Mutating a minibinder against the cell shape-determining protein MreC

The target is MreC from the Parcubacteria group, possibly just one domain of it: MRKYVSTGALILLGVLVVQGGPLFKAKLSLSSLFGDVLGTGFDNAEDLKRRVDVLEDENESLRIQLLGKENDAVRSIKVYSSYPFSSRSELAIAAGGSQGIKSGEAVVHSGTILVGQVKSVLKSSSVVTTIFDPSWEMAVRIGDSEVDALMSGGNELSISLIPQDALVEEGDTVISADKNFPYGLELGYIKELHNTEGDVFQEAALEPTLKLKTLRDVTVYR

The starting design is a two-helix minibinder of 65 residues: SNEEDIRKTKKFIRRVKEYQEIYKKIIEAAEDSGADEDDLEEAKEILRSLKRMERQNQLMLNMAQ

Predicted structure:
């Protein structure tokens, strides 16, 4: 796919409005949307995308600076390869008791993405149970409404015990709300909702933010 | 200083929230106009990234305060 087509919906929306003479209403709607946001100091869709890219870079810089100042956080720890015999349930990491790691501590990636929990601790390495372990269960909250629910591990991550009448939508962010973990660690987002008439609860599939296959470094929170 | 870091983080969150609102409106308009599904998904991914940035920084504020 060409770079121009993949650079953002704003460019595509602009092309649709300009090319469609009968779409005068769509052109006005886009103009109204840009009018509403022109006070942010940008002129077009490409400028908007560039500003978001700058925000992402600034975010990374802030996270590195702030994490470096947290005395209780063990900074970047390498993840051992277990190819080809690994399961998704466990990881080995290159820090242990000598680095202050303790069983039960939360393990995160990029500062806020939940990876798992320290299971066992050796002198210079540790075993971590990941969120994909079939026995994994934890309290979570969904979306801006902070709807209480239960997250379960396995090959397909799931959210259960969502009240039938709760306002939950696909794309809603799912965060940790379990007393055994720091509050607000990101698990992923709601991908599919499964609702059966008459049930007290509904269920959902969770699309994880964590990508185990490419995970190379973690931080352990105390 | 810790106060300067908190101020910078709060300012960053405010800017990110502004961009979130922009992308929410763009996504609504794209859905109404029948925009290309791949481009709509790209915009939705950008919105998720903006929400992630907000959450990451709010967590850092909670830890600092």

The site takes in a helical stretch of the target, from L48 to K69, and neighboring strands and loops that include T112, I175, E186 and Y221. Every structure and effect described here comes from computer prediction, and none from measurement. Each mutant is compared with the incumbent, the best design up to that point. Mutations are always in the binder.

1. Would F12->W with R48->N tighten or loosen the grip on the target? Loosen it, the prediction says. In the incumbent, F12 lies against target L55, E58, N59 and L62, and R48 rests on target Y189. The mutant cannot be placed reliably, so its contacts are unknown. Tryptophan may be too bulky, or asparagine too short. The starting design stays.

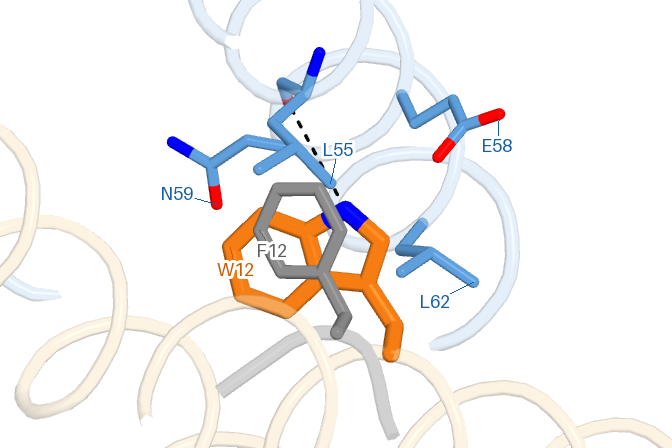
F12->W beside target L55, E58, N59 and L62, with the old side chain gray, the new one orange and the target's residues blue. Throughout, dashed lines are the polar contacts of just the one model drawn; some don't hold up in repeat predictions, and the text doesn't count them.

2. Is E31->K bad news for binding? No, good news: predicted binding rises. E31 has no lasting contact with the target, and K31 only grazes target E169. Reversing the charge near an acidic residue may help, though so faint a contact explains little. Binder D5 also settles against target K69. This mutant becomes the incumbent.

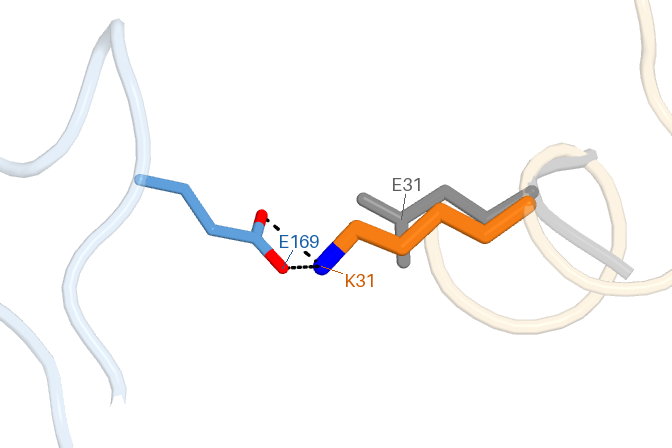
E31->K near target E169, with the old binder laid onto the new pose.

3. Should I prioritize F12->I, R52->Q and Q56->Y when choosing which binders to make? No, predicted binding falls sharply. Besides F12's contacts, the mutations disturb R52's salt bridge to target E186 and Q56's hydrogen bonds to target N59 and the S110 backbone. Glutamine lacks the charge for that bridge, and tyrosine may crowd a polar spot. With no trustworthy structure for the mutant, these remain guesses.

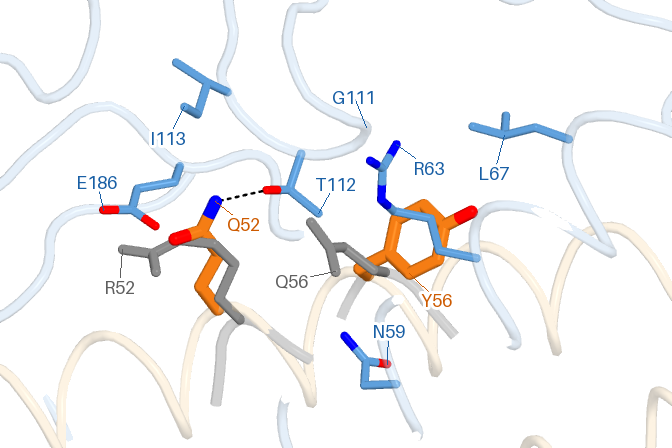
Q56->Y and R52->Q among target N59, R63, T112 and E186.

4. Would Y23->E tighten or loosen the grip? Loosen it greatly, according to the model. Y23, in the first helix, covers target L48 and V52, and with glutamate there the complex has no dependable arrangement. This mutation comes alone, so the loss is its own. A charged carboxylate is probably a poor substitute for a ring over two hydrophobic side chains.

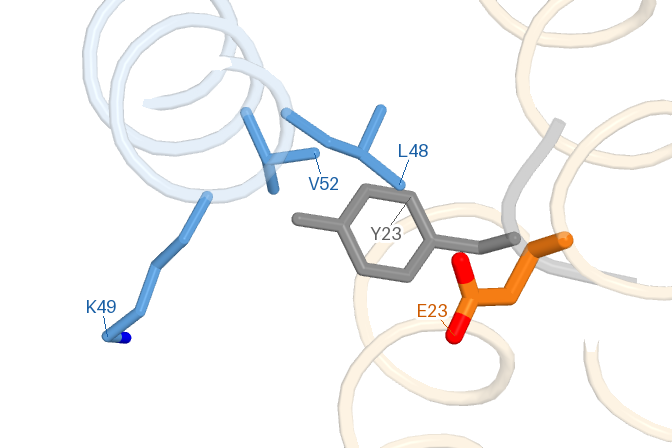
Y23->E beside target L48, K49 and V52.

5. Is S49->K with M63->R bad news? No, computed binding improves. S49 hydrogen-bonds to target E56, which K49 only brushes. M63 has no consistent partner in the incumbent, and R63 just reaches target Y221. These light contacts do not account for the gain, although both new positive charges lie near acidic target residues, E56 and E70. Both mutations are kept.

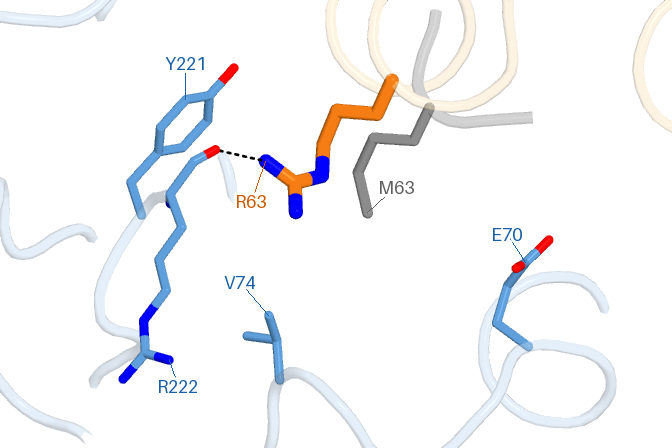
M63->R near target E70, V74, Y221 and R222.

6. Should I prioritize F12->Q, R55->V and L59->F? Yes, predicted binding rises a great deal. L59 touches only target T112, whereas F59 also reaches P182, G184, L185 and Y221. V55 keeps R55's contact with target I175 and adds T173 and E186. Q12 retains only target L62, while binder R15 and V16 close onto target L55. Better filling of the surface around 55 and 59 plausibly outweighs two lost polar links, though no mutation is isolated. All three enter the incumbent.

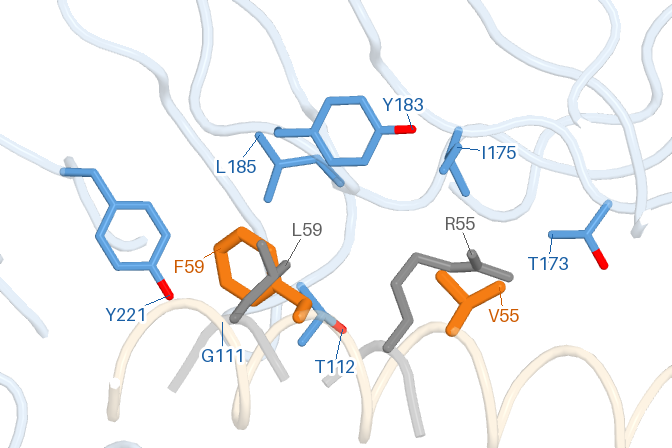
L59->F and R55->V among target T112, T173, I175, L185 and Y221.

7. Would A29->S, V55->R and F59->L tighten or loosen the grip? Loosen it considerably, in the prediction. L59 holds target T112 and Y221 but loses P182, G184 and L185. R55 forms a salt bridge with target E186 but leaves T173 and I175. S29 merely skims target L12. Since Q12 is still present, the result suggests that the V55 and F59 pair matters, with A29->S a possible contributor to the loss.

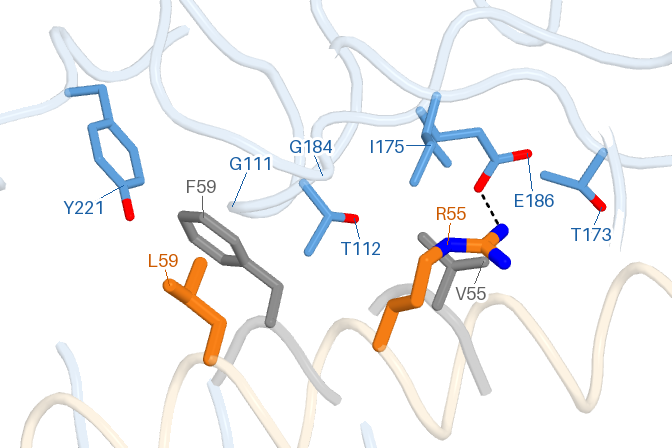
F59->L and V55->R among target T112, T173, I175, E186 and Y221.

8. Are S33->Y, A35->Q and M60->Q bad news? No, it is neutral news: predicted binding is about the same. Y33 finds target L33, and Q35 brushes that region from the binder's loop. Q60 keeps M60's contact with target L66 but trades L67 for R63, and binder I22 leaves target F42. The changes may cancel, or each may matter little. The incumbent stands.

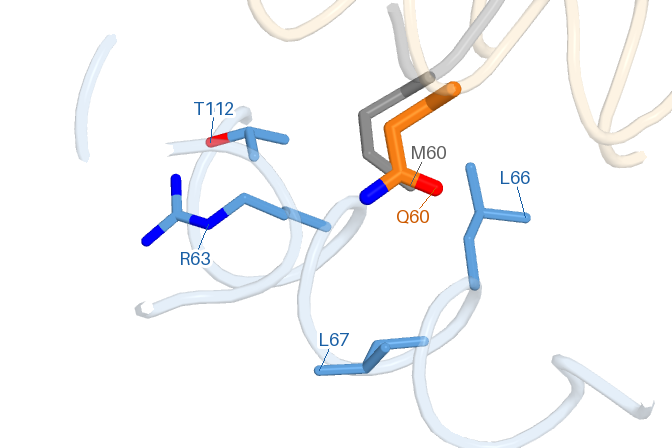
M60->Q beside target R63, L66, L67 and T112.

9. Should I prioritize N57->T, N62->R and A64->L? Yes, modelled binding rises. T57 preserves N57's hydrogen bond to target N59. N62 hardly reaches target Y183, but the longer R62 lies along it and hydrogen-bonds to its backbone. L64 meets target L66, which alanine does not hold. The added reach at the end of the second helix is a likely explanation, and all three are carried forward.

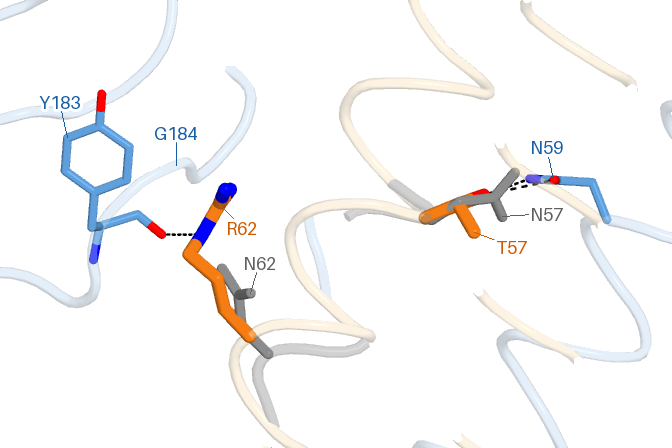
N62->R and N57->T near target N59, Y183 and G184.

10. Would Y19->G, E37->A and E42->Y tighten or loosen the grip? The model expects them to loosen it. Y19 spans target F42, L48, R51, V52 and L55; glycine holds none of them and also tends to destabilize helices. Y42 exchanges a salt bridge with target K49 for contact with L30, and A37 gives up only a faint touch on target K27. Losing the Y19 ring is the likeliest cause.

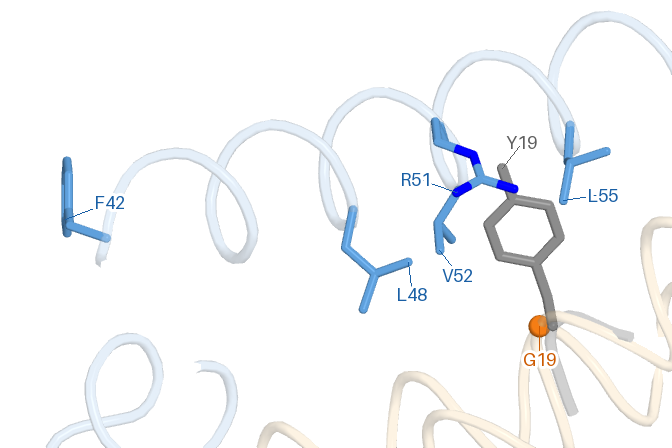
Y19->G facing target F42, L48, R51, V52 and L55.

11. Is Q12->N bad news? Not really: computed binding hardly moves. Both amides sit against target N59 and L62. The shorter asparagine adds a hydrogen bond to N59, while binder M53 loses target L55. An extra hydrogen bond need not bring a net gain, and the incumbent keeps Q12.

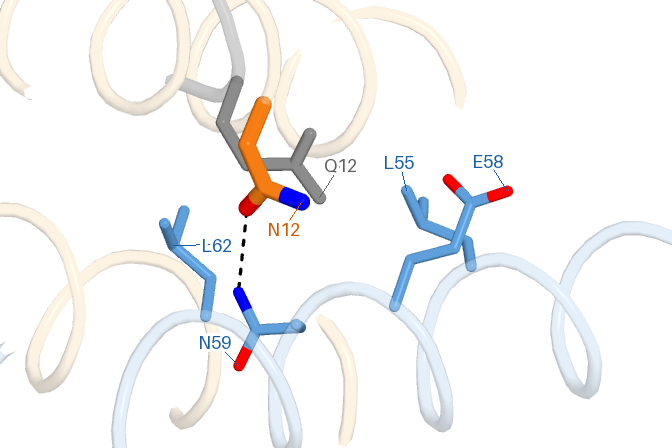
Q12->N beside target L55, E58, N59 and L62.

12. Should I prioritize K49->S with F59->I? No, predicted binding drops steeply. In this incumbent, binder K49 forms salt bridges with target D53 and E56, which serine replaces with a hydrogen bond to E56. I59 keeps target T112, G184 and L185 but loses P182, Y183 and Y221, and binder V55 slips off target T173 and E186. Like leucine, isoleucine seems unable to match the ring's reach, though the lost charge may also count.

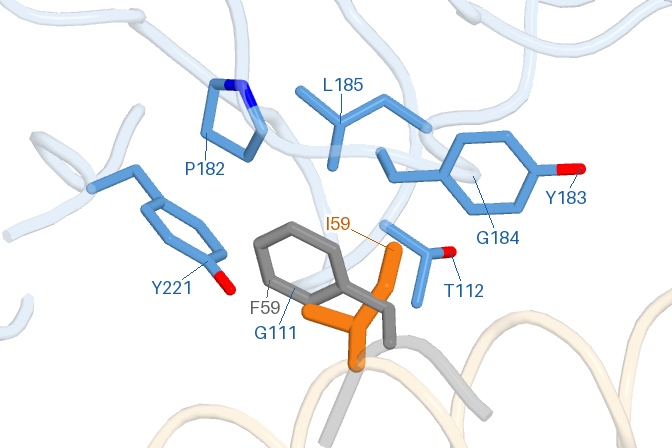
F59->I among target T112, P182, Y183, G184, L185 and Y221.

13. Would D5->T, Y23->W and R48->Y tighten or loosen the grip? Loosen it markedly, the model predicts. T5 stays on target L66 but turns the salt bridge with K69 into a hydrogen bond. W23 adds target K49 to L48 and V52, and Y48 adds target T173 to Y189. Binder Y19, however, loses target L48, perhaps displaced by the larger ring nearby. The contacts do not readily explain so large a fall.

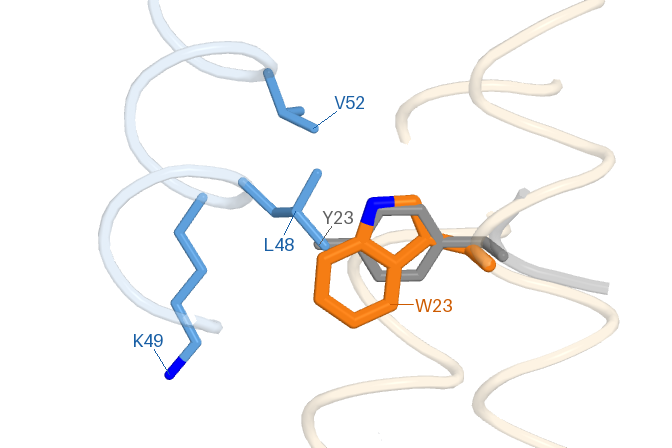
Y23->W beside target L48, K49 and V52.

14. Are A29->E, E37->R and K51->A bad news? No, predicted binding is essentially unchanged. Position 29 shifts a glancing contact from target L33 to V37, R37 loses a slight touch on target K27, and A51 still grazes target T173. These positions appear peripheral, which would explain their tolerance of changes in charge. None of the mutations is kept.

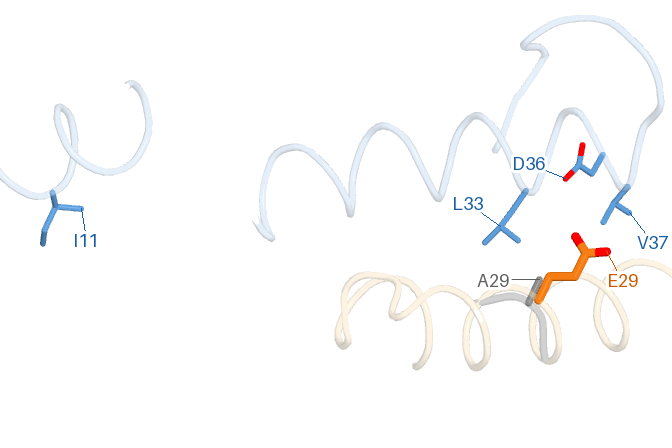
A29->E near target I11, L33, D36 and V37.

15. Should I prioritize Q12->L, Y19->F and R62->E? No, computed binding falls a long way. L12 touches target E58 and N59 but leaves L62. F19 keeps target R51 and L55 while losing F42, L48 and V52. E62 loses target Y183 altogether, and its carboxylate cannot donate a hydrogen bond as arginine does. Binder V16, F59 and M60 also shed contacts, so the damage looks widespread and cannot be assigned to one mutation.

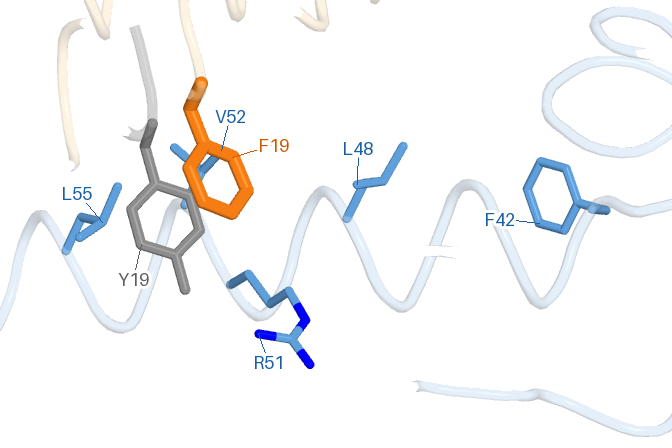
Y19->F facing target F42, L48, R51, V52 and L55.

The best design overall is mutant 9, which carries F12->Q, E31->K, S49->K, R55->V, N57->T, L59->F, N62->R, M63->R and A64->L. It is predicted to bind far better than the starting design, and the model is confident of its interface.

Its sequence is: SNEEDIRKTKKQIRRVKEYQEIYKKIIEAAKDSGADEDDLEEAKEILRKLKRMEVQTQFMLRRLQ

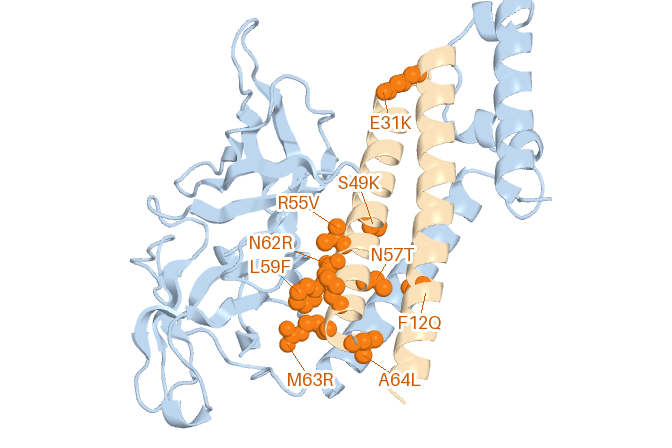
The whole final complex, with the target pale blue, the binder pale orange and side chains that differ from the start as orange spheres.

The predictions favor a binder that covers two largely hydrophobic areas of MreC. On the target's helix, binder Y19 and Y23 lie over L48 and V52, while M60 and L64 meet L66 farther along. On the neighboring strands and loops, the preference is for phenylalanine at binder position 59, reaching target T112, P182 to L185 and Y221, with a compact valine at 55 against T173 and I175.

Around these areas, the favored design uses complementary charges and hydrogen bonds. Binder K49 pairs with target D53 and E56, R52 with E186, R63 with E70, and D5 with K69, while binder R62 bonds to the target's Y183 backbone. Either amide suits binder position 12, and 29, 37 and 51 seem permissive.

The clearest thing to avoid is glutamate at binder position 23. The predictions also disfavor mutants with an aliphatic residue at 59, glycine or phenylalanine at 19, tryptophan at 23 or glutamate at 62, although each of these is seen only alongside other mutations.